# Editing a minibinder against the type I restriction enzyme R protein N terminus

The target was the type I restriction enzyme R protein N terminus (HSDR_N) from an uncultured bacterium.

Target sequence: MPSWVRQHFVHFLLAHKGYPQALMANEVQVQLNGTKKRCDTVLYRRDLTARMIVEYKAPEIEITQKVFDQITRYNMVLKVDYLIVSNGLQHYCCRIDYEHNSYTFLQDIPEYQNL

Starting binder: EEKEELSFTFKASSEDGQKLMAKFMFLAQKMAKEKGGDDTFTKKEIKEIRKKLEKWAKKKGIKI

Co-folded model of the target and the binder:
Amino acid sequence: MPSWVRQHFVHFLLAHKGYPQALMANEVQVQLNGTKKRCDTVLYRRDLTARMIVEYKAPEIEITQKVFDQITRYNMVLKVDYLIVSNGLQHYCCRIDYEHNSYTFLQDIPEYQNL
Amino acid sequence: EEKEELSFTFKASSEDGQKLMAKFMFLAQKMAKEKGGDDTFTKKEIKEIRKKLEKWAKKKGIKI
């Protein structure tokens, strides 16, 4: 994964969506099935619970089913409300409603204040 | 042509629900990519995504 993809997306969230830099962490370890894995970016609420996960891919790499398998497995641990996959050119965002067991594919990434 | 929000609801177990979510996201992004990155969907496109997801779930033995 080229570093510019993450840098571009994090900047986009900070500059255009109002995400606080202090609540975003990169390369977050999660324990999955007894092994340690790294989640690319996690956004936290001000109470420090996880709110959103982002996974990055290089723009030349085809986004396969495995990318989504990985991010959803990380979410079994983190239980966030928003999942994003980004290749620096396109961003795919899903909102999770645990109360109604529903998933919504969002047209746009929400402003931080609406999270 | 009327556009609407792509959403999917199911009663699968937590593990099966995560598998369905992963497939749902993949199918939605694949269709958006084929449309040049347009992630708004018509009713016809949403029906196609749901049909593909249901067919895949049946093949995997996942109840929805």
């Amino acid at each position: 994964m080229p570093s510019w993809v993450r840098q571009h997306f994090v900047h986009f969230l900070l500059a255009h969506k109002g995400y606080p830099q202090a609540l975003m962490a990169n390369e977050v370890q999660v324990q999955l099935n007894g092994t340690k894995k790294r989640c690319d970016t996690v956004l936290y609420r001000r109470d420090l619970t996880a709110r959103m996960i982002v996974e990055y891919k290089a723009p030349e790499i085809e986004i396969t089913q495995k990318v989504f398998d990985q991010i959803t497995r990380y979410n079994m641990v983190l239980k966030v409300d928003y999942l994003i996959v980004s290749n620096g050119l396109q961003h795919y965002c899903c909102r999770i409603d645990y109360e109604h067991n529903s998933y919504t594919f969002l047209q746009d990434i929400p402003e931080y204040q609406n999270l | 042509e009327e556009k609407e929000e792509l959403s999917f609801t199911f009663k699968a177990s937590s593990e099966d629900g995560q598998k369905l979510m992963a497939k749902f996201m993949f199918l939605a992004q694949k269709m958006a990519k084929e449309k040049g990155g347009d992630d708004t969907f018509t009713k016809k496109e949403i029906k196609e995504i749901r049909k593909k997801l249901e067919k895949w779930a049946k093949k995997k033995g996942i109840k929805i």

All structures and binding outcomes here were computational estimates, and none was measured.

## Step 1: Q29→E

The binder edit Q29→E scored far below the starting design, which remained the baseline. From the binder's first helix, Q29 had rested against target I63, F68 and Y92. The variant could not be placed reliably, perhaps because a negative charge is costly to bury among these largely nonpolar side chains.

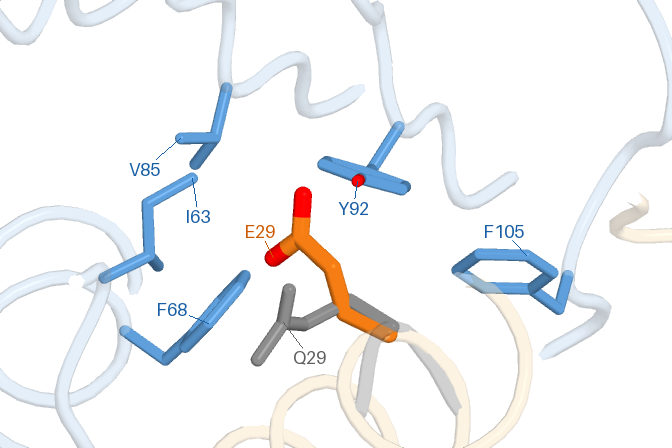
Q29→E overlaid on the earlier pose near target I63, F68 and Y92, with the old side chain gray, the new one orange and target residues blue. Only one of the repeated predictions is pictured each time, with dashes for its possible hydrogen bonds; some don't hold up in repeat predictions, and the text doesn't count them.

## Step 2: F10→I and D39→Y

Together, F10→I and D39→Y scored below the baseline. Binder strand residue F10 had made a backbone hydrogen bond with target N101 and touched Y103. I10 bonded with target Y103 and touched F105 instead, suggesting that the strand pairing had slipped. Binder loop position 39 traded target Q107 for Q90 and Y92. Either edit could have caused the drop.

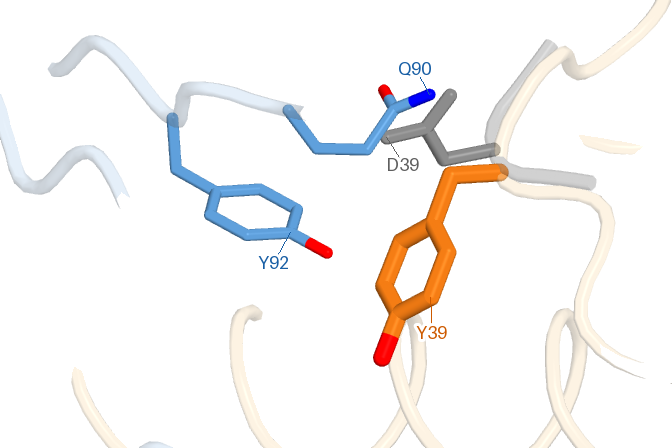
D39→Y beside target Q90 and Y92, with the old binder overlaid on the new pose.

## Step 3: F10→N and G17→F

Combining F10→N with G17→F gave a design that scored far below the baseline. No dependable pose emerged. Both binder positions had contacted target Y103, F10 by packing and helix residue G17 through a backbone hydrogen bond. Removing one ring and adding another elsewhere may have disrupted the fit around that tyrosine.

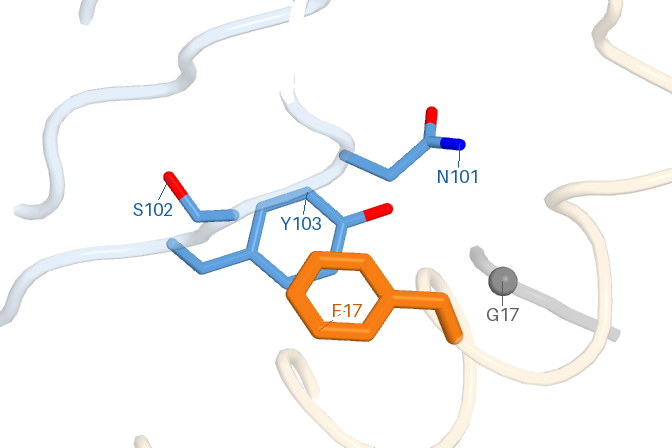
G17→F overlaid on the earlier pose near target N101, S102 and Y103.

## Step 4: S7→L and F26→T

With S7→L and F26→T, the binder scored far below the baseline and its placement was uncertain. Its strand residue S7 had hydrogen-bonded to target Y103 and T104, while its helix residue F26 had covered target T64, Q65 and F68. Losing either the serine hydroxyl or the broad aromatic surface could have mattered.

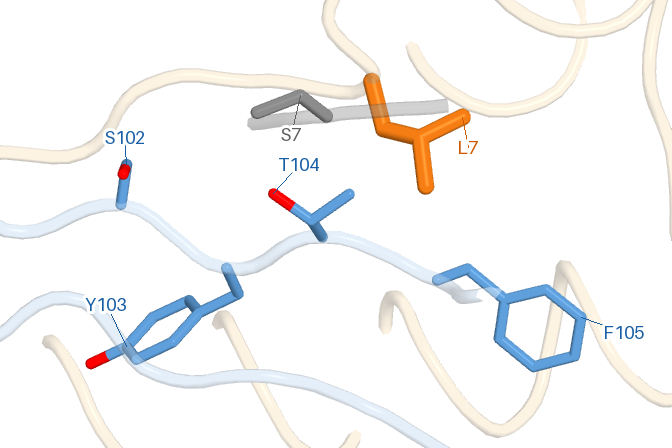
S7→L overlaid on the earlier pose near target Y103 and T104.

## Step 5: S14→P

S14→P scored above the baseline and was carried forward. Binder S14 had only grazed target M76, and proline made no lasting target contact, so the contacts did not explain the gain. Proline restricts the backbone and may have steadied the beginning of the helix.

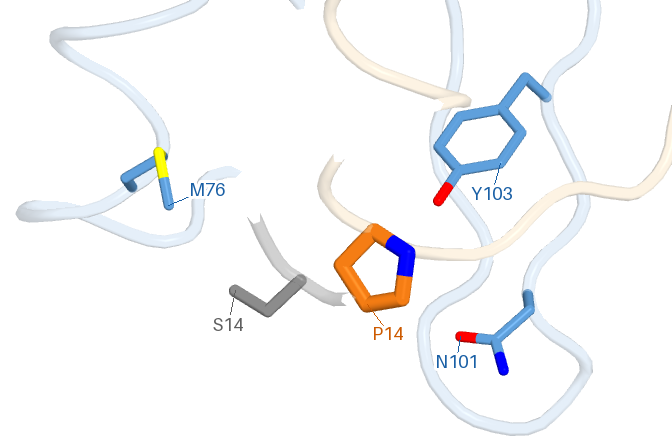
S14→P with target M76, N101 and Y103.

## Step 6: F10→D

On its own, F10→D scored far below the new baseline. Binder F10 had lain against target Y103, and the variant had no trustworthy pose. A short, charged side chain probably could not replace that aromatic packing.

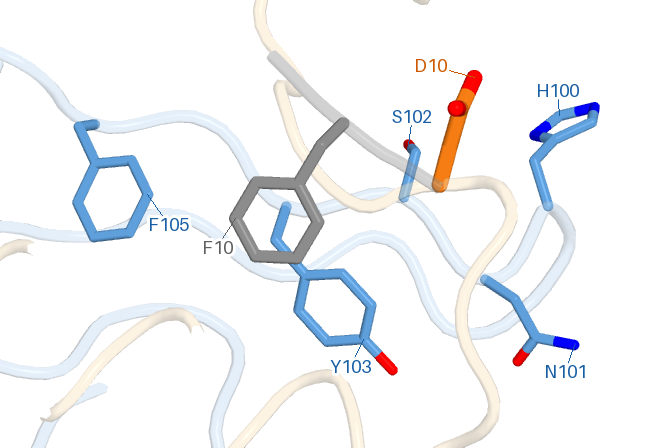
F10→D overlaid on the earlier pose near target N101, Y103 and F105.

## Step 7: K23→Q and Q29→M

The helix edits K23→Q and Q29→M scored far below the baseline, leaving no reliable complex to inspect. Binder K23 had merely brushed target Q65, whereas Q29 had sat against target I63, F68 and Y92. That made the loss of the Q29 amide the likelier cause, although the pair did not isolate it.

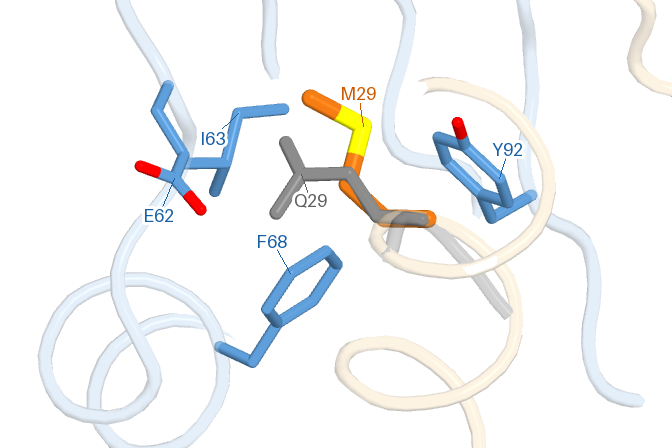
Q29→M overlaid on the earlier pose near target I63, F68 and Y92.

## Step 8: M21→F

The M21→F variant scored far below the baseline. Binder helix residue M21 had nestled among target T72, L83, I96 and Y103. Phenylalanine kept those neighbours and added C94, so the contacts alone did not explain the fall. A rigid ring may have suited this pocket less well than flexible methionine.

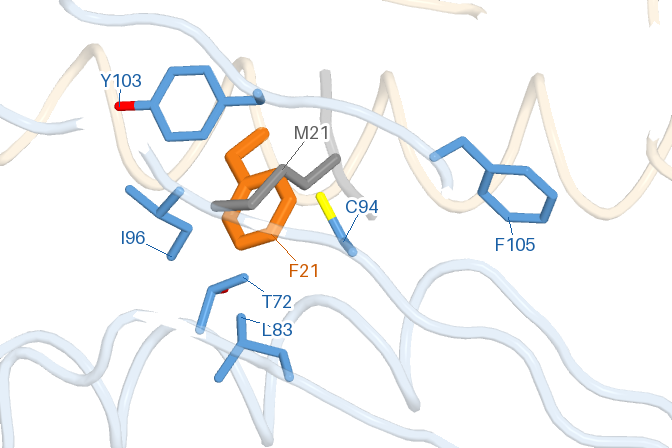
M21→F among target T72, L83, C94, I96 and Y103.

## Step 9: F26→V

F26→V scored below the baseline. The smaller valine still reached target T64 but lost Q65 and F68. The helix also seemed to shift: binder Q18, M21 and A22 lost target M76, T72 and D69, respectively, while binder M25 gained target C93 and binder Q29 gained target E62. The ring had probably helped seat the whole helix.

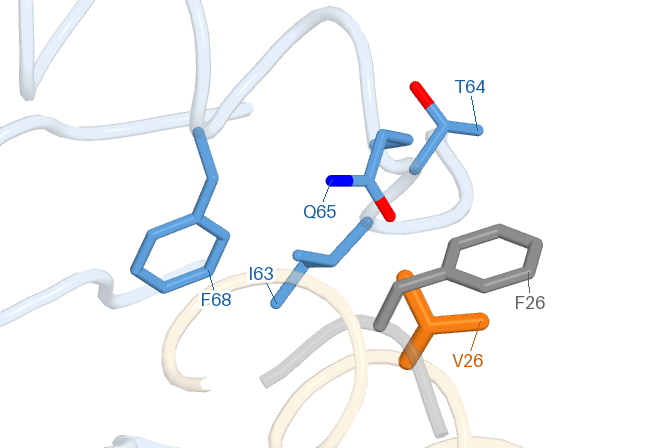
F26→V beside target T64, Q65 and F68.

## Step 10: K11→N and A28→Y

When K11→N was paired with A28→Y, the design scored below the baseline. Binder loop position 11 lost a marginal contact with target N101. In the helix, Y28 reached target Y92 and F105, where alanine had made no stable contact. Binder M25 switched from target C94 to F105, binder A32 gained target Y92, and binder T40 lost target Q107. The bulky tyrosine may have displaced useful packing, though it was not tested alone.

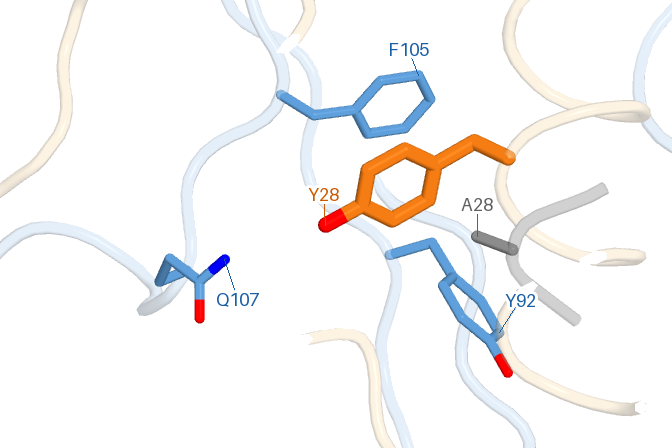
A28→Y with target Y92, F105 and Q107.

## Step 11: A22→N and Q29→N

A22→N plus Q29→N scored far below the baseline, and no convincing pose was found. Binder helix residue A22 had fitted against target F68, D69 and T72, where a larger polar group may have been crowded. At binder position 29, asparagine kept the amide but shortened its reach toward target I63, F68 and Y92.

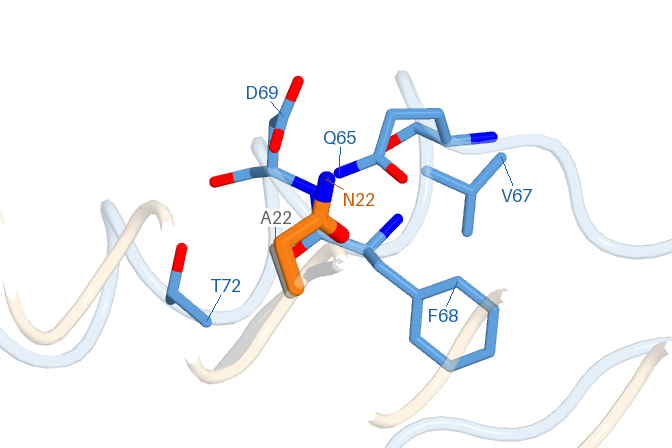
A22→N overlaid on the earlier pose near target F68, D69 and T72.

## Step 12: F10→A and F24→H

The binder carrying F10→A and F24→H scored far below the baseline and could not be positioned with confidence. Its F10 had leaned on target Y103, and its helix residue F24 on target F105. Both edits reduced the nonpolar surface facing those rings, a plausible reason for the loss.

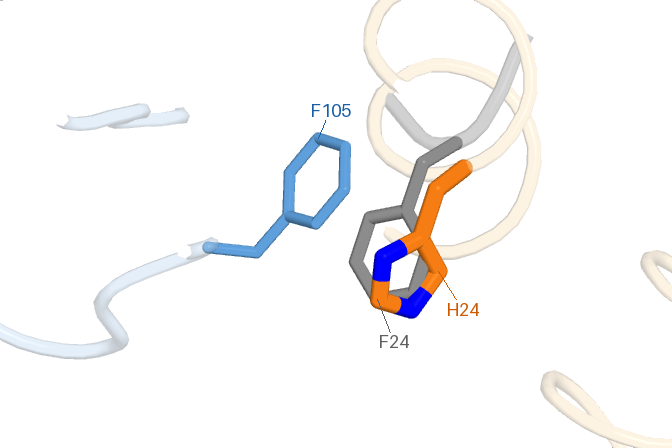
F24→H overlaid on the earlier pose near target F105.

## Step 13: D39→L

D39→L scored above the baseline and was kept alongside P14. In the binder loop, aspartate had scarcely reached target Q107, whereas leucine settled against Y92, F105 and Q107. Replacing a charge with a hydrocarbon side chain likely let the loop cover this aromatic patch.

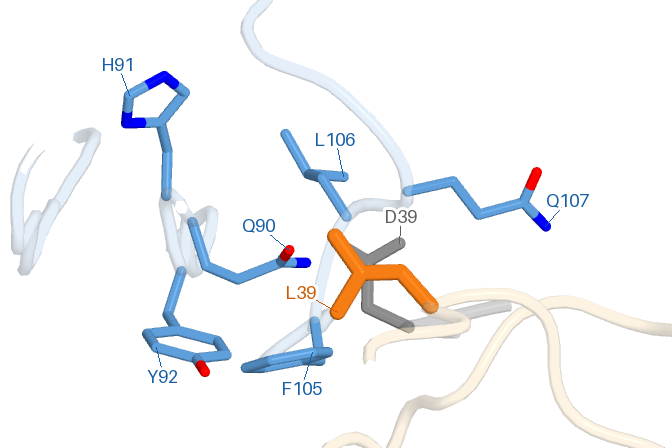
D39→L near target Y92, F105 and Q107, with the old binder overlaid on the new pose.

## Step 14: G17→R and A28→G

Made together, G17→R and A28→G scored above the baseline, and both were retained. Binder G17 had no consistent contact in that baseline, but arginine reached target N101. Glycine at binder position 28 kept only a faint contact with target F105, where alanine had packed. Binder M21 also gained target C94, and binder S7 lost a hydrogen bond to target S102. Arginine's reach may have outweighed the losses, but neither edit was isolated.

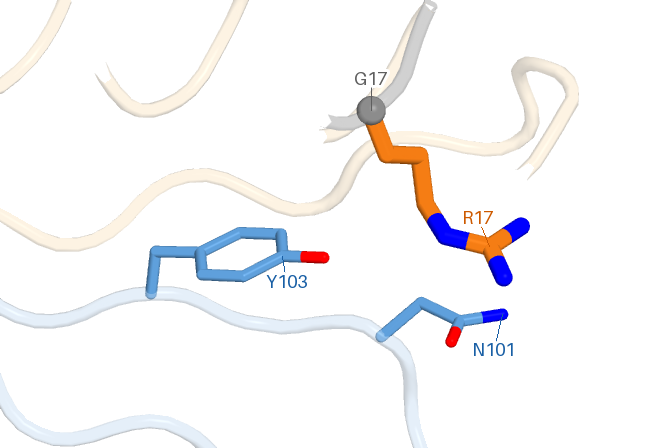
G17→R beside target N101 and Y103.

## Step 15: Q18→R and F24→M

Adding Q18→R and F24→M produced a design that scored above the baseline and replaced it. Binder R18 kept glutamine's hydrogen bond to target T72 and its packing against T72, R73 and M76. It added a hydrogen bond to the target's D69 backbone, despite lying near the like charge of R73. Binder M24 retained only target Y103, giving up C94, T104 and F105.

Farther away, binder E5 exchanged a salt bridge with target R95 for contacts with L106 and Q107, and binder A22 lost target Q65 and T72. The new R18 bond may have helped, but the credit belonged to the pair.

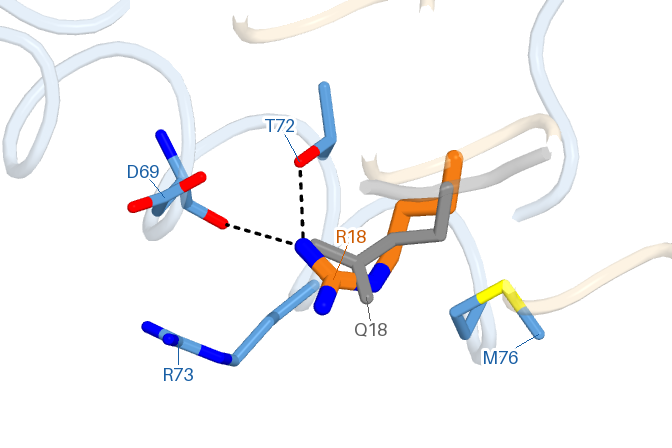
Q18→R with target D69, T72, R73 and M76.

## Step 16: L6→V

L6→V scored far below the baseline. Just ahead of the binder strand, L6 had packed against target F105 and shared a backbone hydrogen bond with it. Valine only skimmed that region. Binder E5 lost target Q107, and binder S7 lost its bond to target Y103. New contacts from binder F8 and A22 apparently did not compensate. The shorter, β-branched side chain may have loosened this end of the strand pairing.

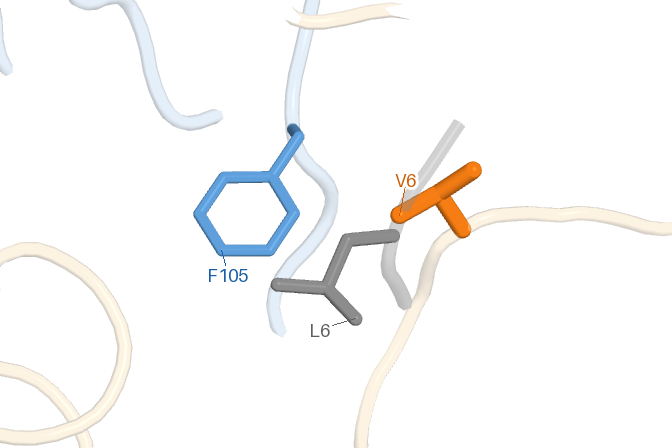
L6→V beside target F105.

## The overall best design

The design from step 15 ranked highest and scored far above the start. It carried S14→P, G17→R, Q18→R, F24→M, A28→G and D39→L, and its interface was predicted with confidence.

Final binder: EEKEELSFTFKASPEDRRKLMAKMMFLGQKMAKEKGGDLTFTKKEIKEIRKKLEKWAKKKGIKI

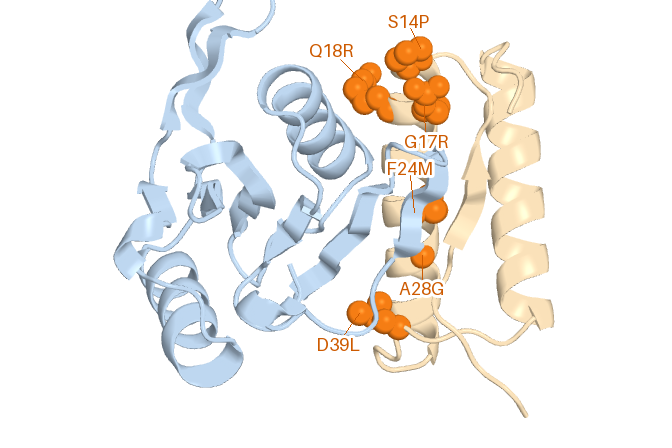
The final complex, with the target pale blue, the binder pale orange and side chains that differ from the start as orange spheres.

## What this target wants from a binder

The predictions favored a binder whose L6, F8 and F10 paired backbone to backbone with target F105, Y103 and N101. Leucine suited position 6 and phenylalanine position 10, with S7 supplying further hydrogen bonds.

Along the binder helix, they favored flexible, nonpolar M21, aromatic F26 and the neutral amide of Q29, with small A22 and nonpolar M25 against target F68. Arginines at 17 and 18 extended the interface, though only tested alongside G28 and M24, respectively. Proline at 14 and hydrophobic leucine at loop position 39 each helped as single edits.

The clearest things to avoid, according to the predictions, were negative charge at binder positions 10 and 29, phenylalanine at 21, and valine at 6 or 26. The other unfavorable edits came in pairs, so their individual effects remained uncertain.